# Lecture Notes: A Three-Helix Minibinder Against a Rieske Domain-Containing Protein

The target is a Rieske domain-containing protein from Alphaproteobacteria, possibly one domain of it.

Target sequence: MFADFANHWIIAGVSADFRAGKLYPMTVAGERIVLFRNATGILSALIDRCPHRGVALSLGKLHGGVVECPFHGWTFNGEGACLSVPWNPDAKCEKLSALALPVREAGGLAWLYTGFRPDAEPLPSESLSAPGVVLSAQSALWDIHWTRAMENMLDSPHLPFVHKATIGRFIAPFVHGRMDTDWIETPYGARIENRIEGRDRPARLDFRFPNTMELFIDPPGKLLRMLAICTPEKQGQTRLTIITLRDFARARLLNPVFRRMNRRIALEDQAILESSQPSEVPPAGEEKSVRTDKPTLAFRKLYFERIKGSRAEPYS

Starting binder sequence: HSIKDKIDKLIDKLYKLIFNAAFGDDNYEDVLDEDFEKLENNKDFKDVVDDLEKELEDEVEDR

Predicted complex (target, then binder):
Amino acid sequence: MFADFANHWIIAGVSADFRAGKLYPMTVAGERIVLFRNATGILSALIDRCPHRGVALSLGKLHGGVVECPFHGWTFNGEGACLSVPWNPDAKCEKLSALALPVREAGGLAWLYTGFRPDAEPLPSESLSAPGVVLSAQSALWDIHWTRAMENMLDSPHLPFVHKATIGRFIAPFVHGRMDTDWIETPYGARIENRIEGRDRPARLDFRFPNTMELFIDPPGKLLRMLAICTPEKQGQTRLTIITLRDFARARLLNPVFRRMNRRIALEDQAILESSQPSEVPPAGEEKSVRTDKPTLAFRKLYFERIKGSRAEPYS
Amino acid sequence: HSIKDKIDKLIDKLYKLIFNAAFGDDNYEDVLDEDFEKLENNKDFKDVVDDLEKELEDEVEDR
């Protein structure tokens, strides 16, 4: 299960968006998942497949934190335990469980484990705990392999060309100079520092393993940061989630301004990346790279060494 | 209409601010607080919020 994306903590969304009494379907690396709050209000996840006949549990009903399958009314709790089987009072429910996935809530976010036996806890960005921070979130489905989307988020040299109509026009005067890039390993992934000739400070991005970039903007006296989360959905598709963290203009009514700002940039990337061939990033030797490709090559190395070829097994 | 233009002008200021802040020029004027306050208090902005959200296609509830 979770082929080529197994056994990692990933951001599933903003915790407050998962309300009690509702079923929240999602797809991760080809696996259908349903999230819901259980009887004690704890966020839970099941593989969105009834063990009886394989129908989506997310098409069913949620009663007091217990999901009811829409086909034959089998019920499951947040741990996947089967609680009742209609017409069958003698059923041995302990053998009829749905398959549960680990879930955590941390930093105001919901975290999902793409497997069954995590050996660590998720590592939220410290930005999520900053005083006065509010979040706005958005997502879009891209017909782009998640490795191409992820490398795009780590790449700065394309900004003046792909984003000419947005942020790139301010970068364009510097393209004939030098960019220096660094990849500094950290416990969560890496810190990336990009310095362009003629500017005083490097731009900072964090790579957060396996599929998240954090951009540090921080105008003077303000916090402004963005999480870009590249989640594989179906084959060759990415759900791009952007979470904007800010400590100014905090009214929720203003969130659409930030979403519109991000959508313009994201649409420009999407249009170019859809043309990439092959769809999945190839081994680095099959493409030509230069010095400023250091962050994307570092990610590609991690992808082939620690992500690709992974699978999760429910009973091992 | 004119509110959408004000929003787009504010977004253009944000793009410039993002570049100057992210790529290291400390010498710029930050007027964003006033711009956001004017927009937040504009009656026409509240009327167009639903139209802006419809343009996105994906919706995630904010905190």

The structures and binding effects described here are all computed estimates, and only experiments could confirm them.

## Helix 1 beside the target's M261 helix

The first variant carries Y15->R, F19->M and L56->F. It is predicted to be damaging, so the starting design remains the current lead. In the lead, Y15 lies against the target's T166, I167, M261 and I265, and its side chain hydrogen-bonds to the backbone of M261. R15 keeps that bond but loses the contacts with the M261 and I265 side chains. M19 gives up the target's F174 and R199 for L159 and I167, F56 trades R259 for L267, and the whole pose shifts. One likely factor is R15's positive charge, which sits in a region rich in target arginines.

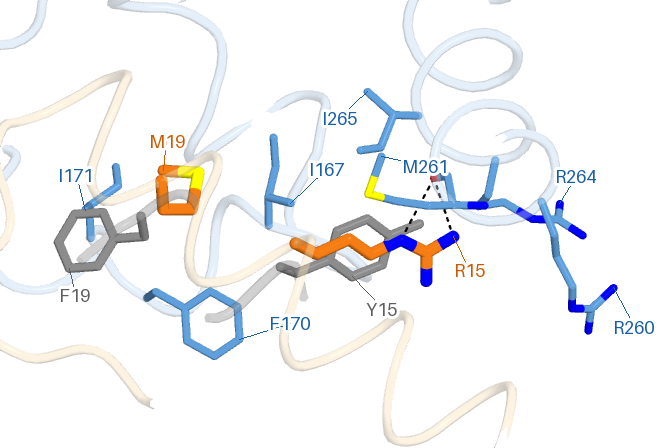
Close-up of Y15->R and F19->M near the target's I167, F170, M261 and R264, with the old side chains gray, the new ones orange and the target's residues blue. In every panel, a dashed line is a polar contact in that particular model; only those that persist from model to model count as bonds in the text.

Next come I11->T, D25->E and D30->S. Together they are predicted to be strongly damaging, and the lead stands. I11 nestles against the target's V257, R260 and M261, whereas T11 keeps only M261. E25 retains the salt bridge to the target's R199, but S30 loses the one D30 makes with K222. Threonine is smaller and more polar than isoleucine, which probably suits this greasy contact poorly, though the three changes are not separated.

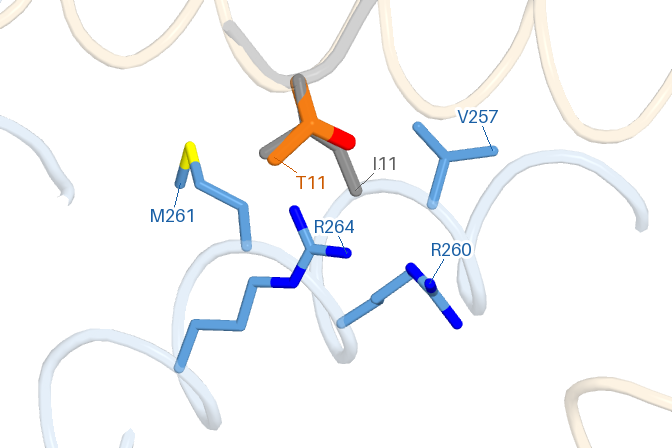
Close-up of I11->T beside the target's V257, R260, M261 and R264.

The third variant combines I11->A, L14->I and E40->D, and again the prediction is strongly damaging. The lead is unchanged. Here the model gives no reliable placement for the binder, so the new contacts cannot be read. What is at stake is clear from the lead: I11 covers V257, R260 and M261, L14 touches M261, and E40 rests on the target's A251 and L254. Alanine removes most of the side chain at position 11, which may contribute.

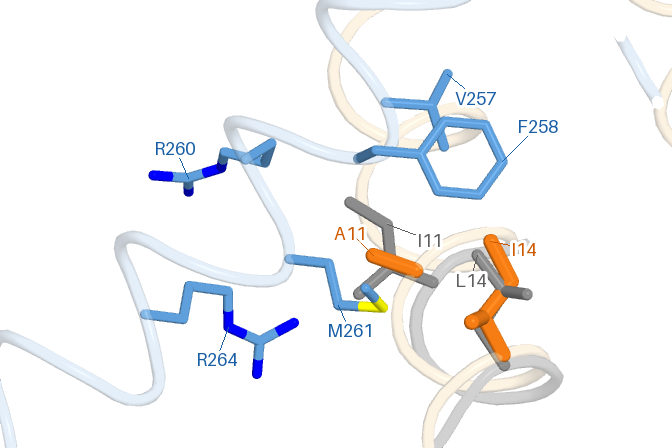
Close-up of I11->A and L14->I near the target's V257, F258, R260, M261 and R264.

With I7->M, A21->I and E53->D, the variant is predicted to be damaging and is not carried forward. M7 holds on to the target's V257 and adds R260. D53 keeps its salt bridge with R259 but loses contact with P256. I21 still touches the target's I217 and P219, yet the hydrogen bond from the binder's backbone at position 21 to R201 disappears. A plausible reading is that the larger side chain disturbs a close approach between helix 1 and the target.

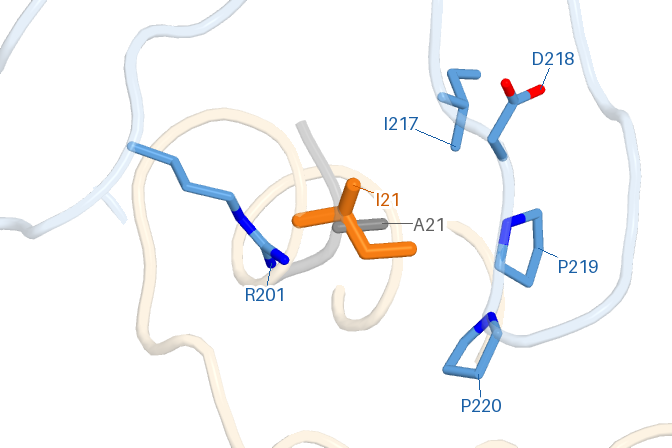
Close-up of A21->I near the target's R201, I217, D218, P219 and P220.

The following variant has D8->E, I11->Y and D62->S. A damaging effect is predicted, and the lead stays in place. Y11 looks good on paper: it keeps V257, R260 and M261 and adds a side-chain hydrogen bond to the backbone of V257. The losses lie elsewhere. E8 no longer holds D8's salt bridges to the target's R260 and R264, and S62 drops D62's contacts with N255 and R259. The pose also shifts. Losing these charge pairs may outweigh what Y11 gains.

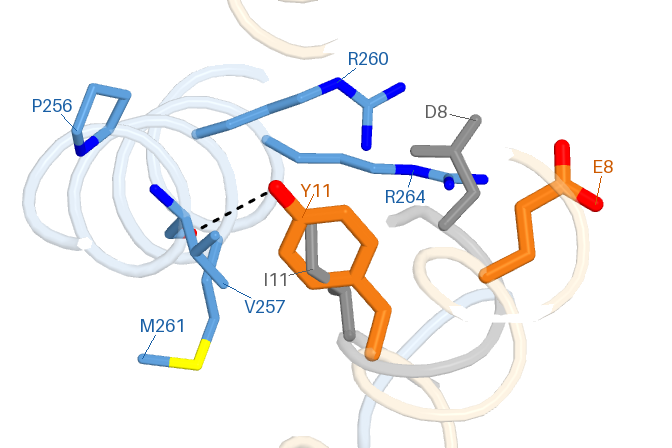
Close-up of I11->Y and D8->E near the target's P256, V257, R260, M261 and R264.

## Position 19, the loop and helix 3

Now take F19->A, D30->S and V49->A. This variant is predicted to be advantageous and becomes the current lead, so all three changes are carried forward. A19 keeps the target's F170 and I171 but lets go of F174 and R199. S30 gives up the salt bridge with K222, and A49 moves from L253 to P256. Nearby, the binder's F23 gains I171 and L32 gains F248. The direct contacts shrink, so they do not explain the gain; a smaller residue at 19 may simply let its neighbors settle better.

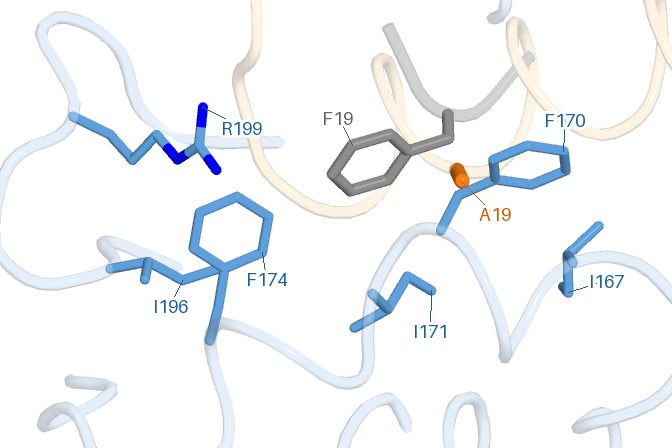
Close-up of F19->A near the target's I167, F170, I171, F174, I196 and R199.

On this new lead, K4->R, K16->E and E53->D are predicted to be tolerated, with no real change, and the lead is kept. R4, like K4, sits near the target's R260 with the same charge. E16 still lies on F170 despite its reversed charge. D53 keeps its salt bridge with R259 and its contact with P256. The main interactions at these positions survive, which fits the neutral result.

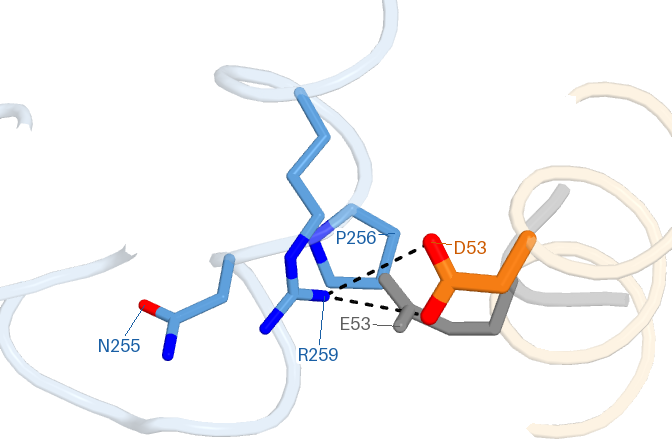
Close-up of E53->D near the target's N255, P256 and R259.

Y15->I, F45->M and R63->M make up the next variant, also predicted to be tolerated without becoming the lead. I15 keeps all four of Y15's neighbors, T166, I167, M261 and I265, and loses only the hydrogen bond to the backbone of M261. M45 keeps L253 but leaves L254 and V257. Position 63 has no stable contact with the target before or after. Both contacting positions stay hydrophobic, which probably helps.

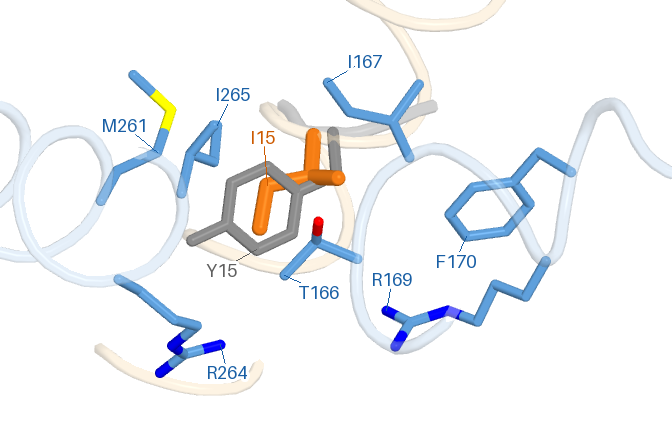
Close-up of Y15->I near the target's T166, I167, R169, F170, M261, R264 and I265.

In the variant with I18->F, E53->F and E55->D, the predicted effect is again neutral: tolerated, but no replacement for the lead. F18 keeps the target's I167 and I217, loses M261, and reaches L215 and I265. F53 gives up the salt bridge with R259 but still lies against that residue. E55 only grazes R260, and D55 does not reach it. The larger ring at 18 seems to find enough hydrophobic surface.

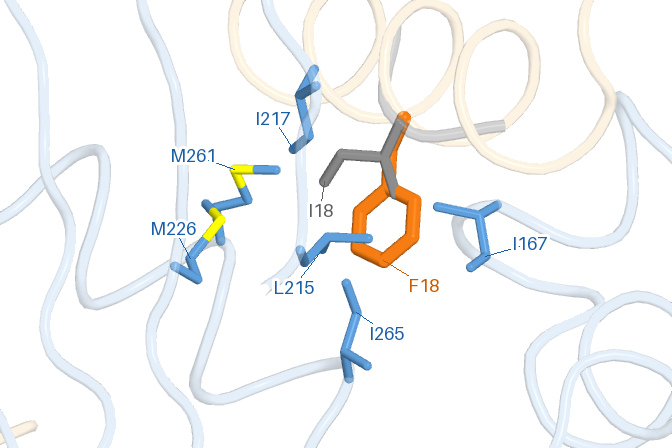
Close-up of I18->F near the target's I167, L215, I217, M226, M261 and I265.

## Both ends of the hydrophobic face

A19->L, A21->L and R63->M are introduced together. The prediction is strongly damaging, and the lead remains. L19 keeps F170 and I171 and even adds I167. L21, however, replaces A21's firm contact with the target's I217 by loose brushes against R201, I217 and D218. Around it, the binder's I18 loses M261, and D25 and D26 lose their packing against R199 and R201. Added bulk on this face probably crowds the fit, though the variant does not separate position 19 from 21.

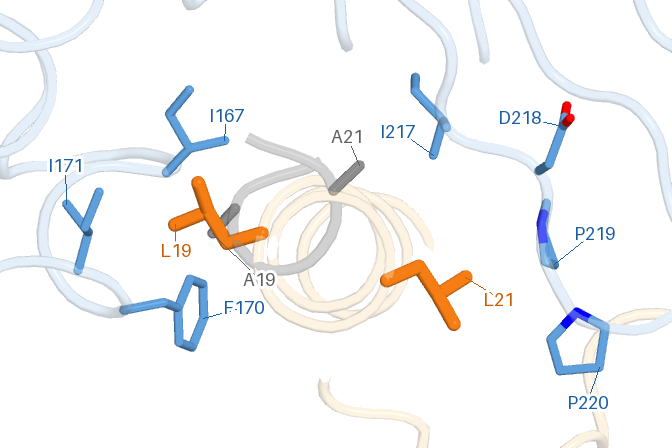
Close-up of A19->L and A21->L near the target's I167, F170, I171, I217, D218, P219 and P220.

D12->H, E40->W and F45->S come next and are predicted to be strongly damaging; the lead does not move. H12 loses the salt bridge with the target's R169 and rests on F170 instead. W40 swaps A251 and L254 for L253. S45 makes no stable contact, where F45 covers L253, L254 and V257. A small, polar serine is likely a poor match for that greasy patch, but all three positions change at once.

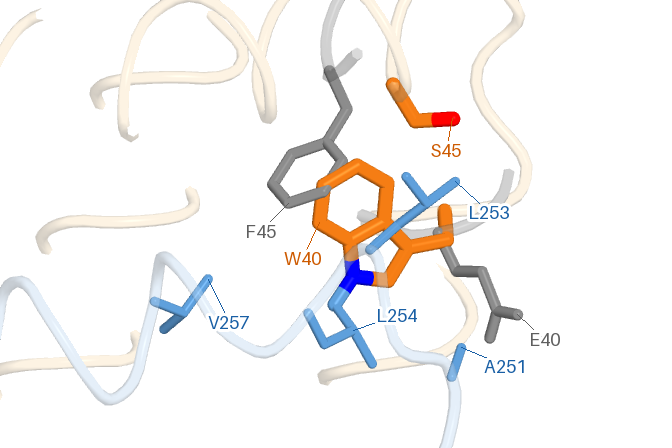
Close-up of E40->W and F45->S near the target's A251, L253, L254 and V257.

The variant with Y15->E, L17->I and R63->N is predicted to be tolerated, about level with the lead, which is retained. E15 loses M261 and I265 but keeps T166 and I167, and it forms salt bridges with the target's R169 and R264. I17 still touches P219, as L17 does, and position 63 remains out of contact. The new charge pairs may make up for the lost packing.

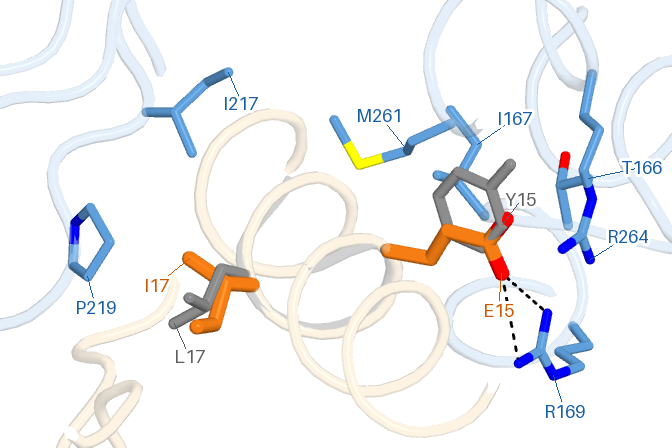
Close-up of Y15->E and L17->I near the target's T166, I167, R169, I217, P219, M261 and R264.

A19->F, F23->N and D25->K form the next variant. It is predicted to be damaging, and the lead holds. F19 returns to the starting residue and regains F174. N23 abandons the target's L159, I171 and I196 and merely skims R199, while K25 loses D25's salt bridge with R199. A polar asparagine in place of an aromatic ring is a probable weakness here, although its share of the effect is not isolated.

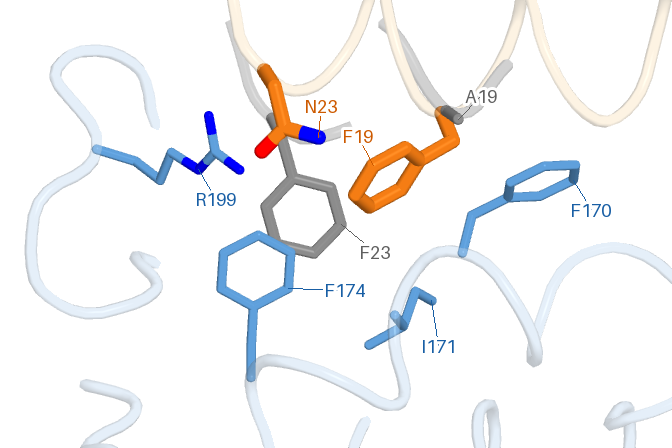
Close-up of F23->N and A19->F, with the old binder laid onto the new pose, near the target's F170, I171, F174 and R199.

## Position 23, the loop and the helix 3 edge

F23->Y, D25->N and L52->I are predicted to be advantageous. This variant becomes the current lead, and its changes are carried forward. Y23 keeps L159, I171 and I196, adds M179, and hydrogen-bonds through its side chain to the backbone of the target's S156. N25 exchanges the salt bridge with R199 for a hydrogen bond, and I52 adds P256 to R260. The binder's N27 also gains a hydrogen bond to the backbone of I217. Tyrosine's mix of ring and hydroxyl seems well suited to position 23, but the gain belongs to the three changes together.

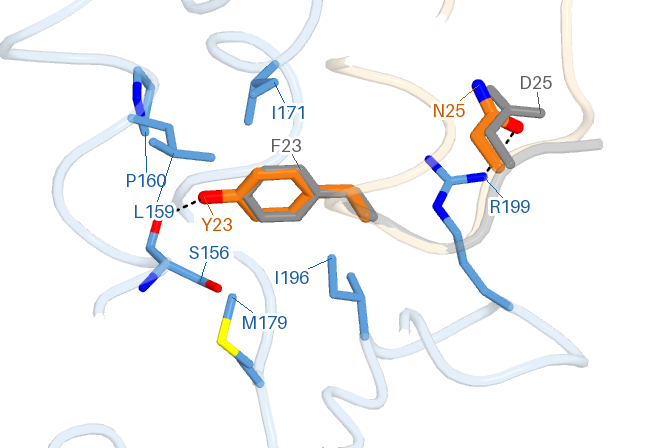
Close-up of F23->Y and D25->N near the target's S156, L159, P160, I171, M179, I196 and R199.

Against this lead, the variant with D12->E, E53->L and E59->N is predicted to be damaging and is set aside. E12 keeps the salt bridge with the target's R169. L53 keeps P256 but loses the salt bridge with R259. At position 59, the hydrogen bond from the binder's backbone to R263 gives way to packing on that arginine. Removing a negative charge near R263 may matter, but the contacts do not settle which change is responsible.

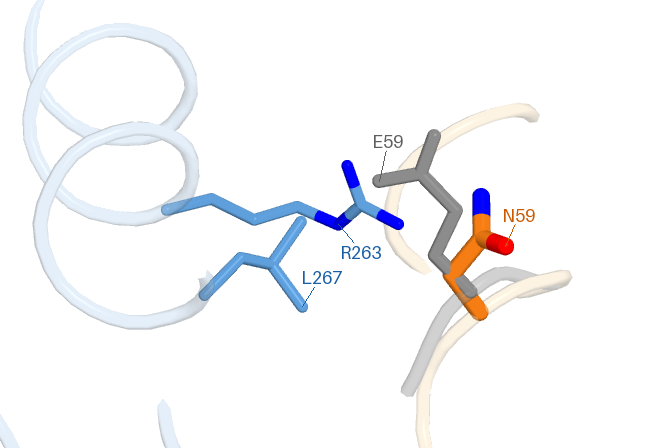
Close-up of E59->N near the target's R263 and L267.

A21->V, F36->L and E59->R follow, and they are predicted to be strongly damaging, so the lead is unchanged. V21 still touches the target's I217. L36 keeps F248, A249 and L254 but loses F258. R59 places a positive charge close to the target's R263, a likely source of repulsion. Farther away, the binder's I11 loses V257, and N25 and N27 lose their hydrogen bonds. The three changes cannot be ranked from this variant alone.

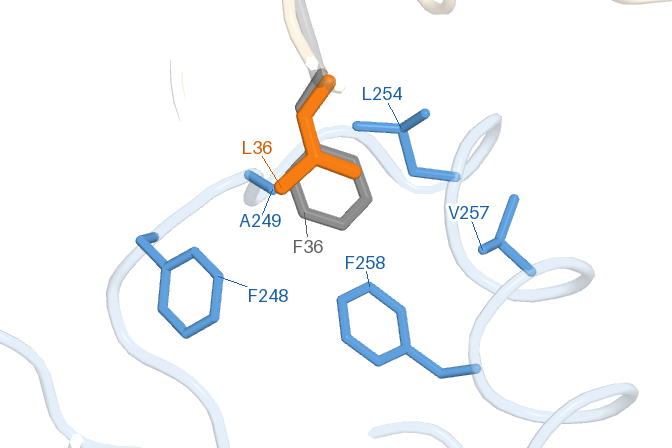
Close-up of F36->L near the target's F248, A249, L254, V257 and F258.

The best design overall is therefore the one carrying F19->A, D30->S and V49->A, followed by F23->Y, D25->N and L52->I. It is predicted to bind better than the starting design.

Final binder sequence: HSIKDKIDKLIDKLYKLIANAAYGNDNYESVLDEDFEKLENNKDFKDVADDIEKELEDEVEDR

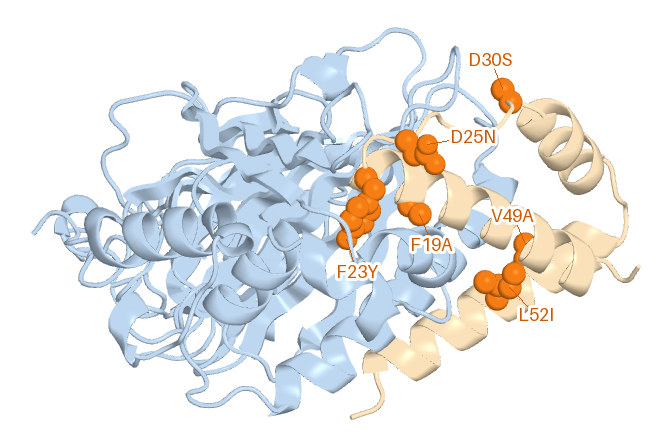
The whole final complex, with the target in pale blue, the binder in pale orange and the side chains that differ from the start as orange spheres.

## What this target wants from a binder

The predictions favor a helix 1 with a hydrophobic stripe. Position 11 faces the target's V257, R260 and M261 and seems best left as isoleucine: threonine, alanine and tyrosine all appear in damaging variants, always in company. Position 15 is more forgiving. Tyrosine, isoleucine and glutamate all serve, while arginine appears only in a damaging variant.

Small residues are favored at 19 and 21. Alanine at 19 belongs to an advantageous set, and every larger residue tried at 21 falls in a damaging one. Position 23 favors an aromatic side chain, with tyrosine in the best design and asparagine in a damaging variant. On helices 2 and 3, F36 and F45 cover the greasy patch around L254; methionine is tolerated at 45, while serine there accompanies a strong loss.

The target's many arginines favor acidic partners, notably D8, D12 and E59. Not every charge is essential, since the best design does without the acids at 25 and 30. What to avoid, on these predictions, is extra bulk at 21, polar replacements in the hydrophobic stripe, and new positive charge near R263 or around position 15. Because the changes were tested in groups, each of these lessons is a strong hint rather than an isolated result.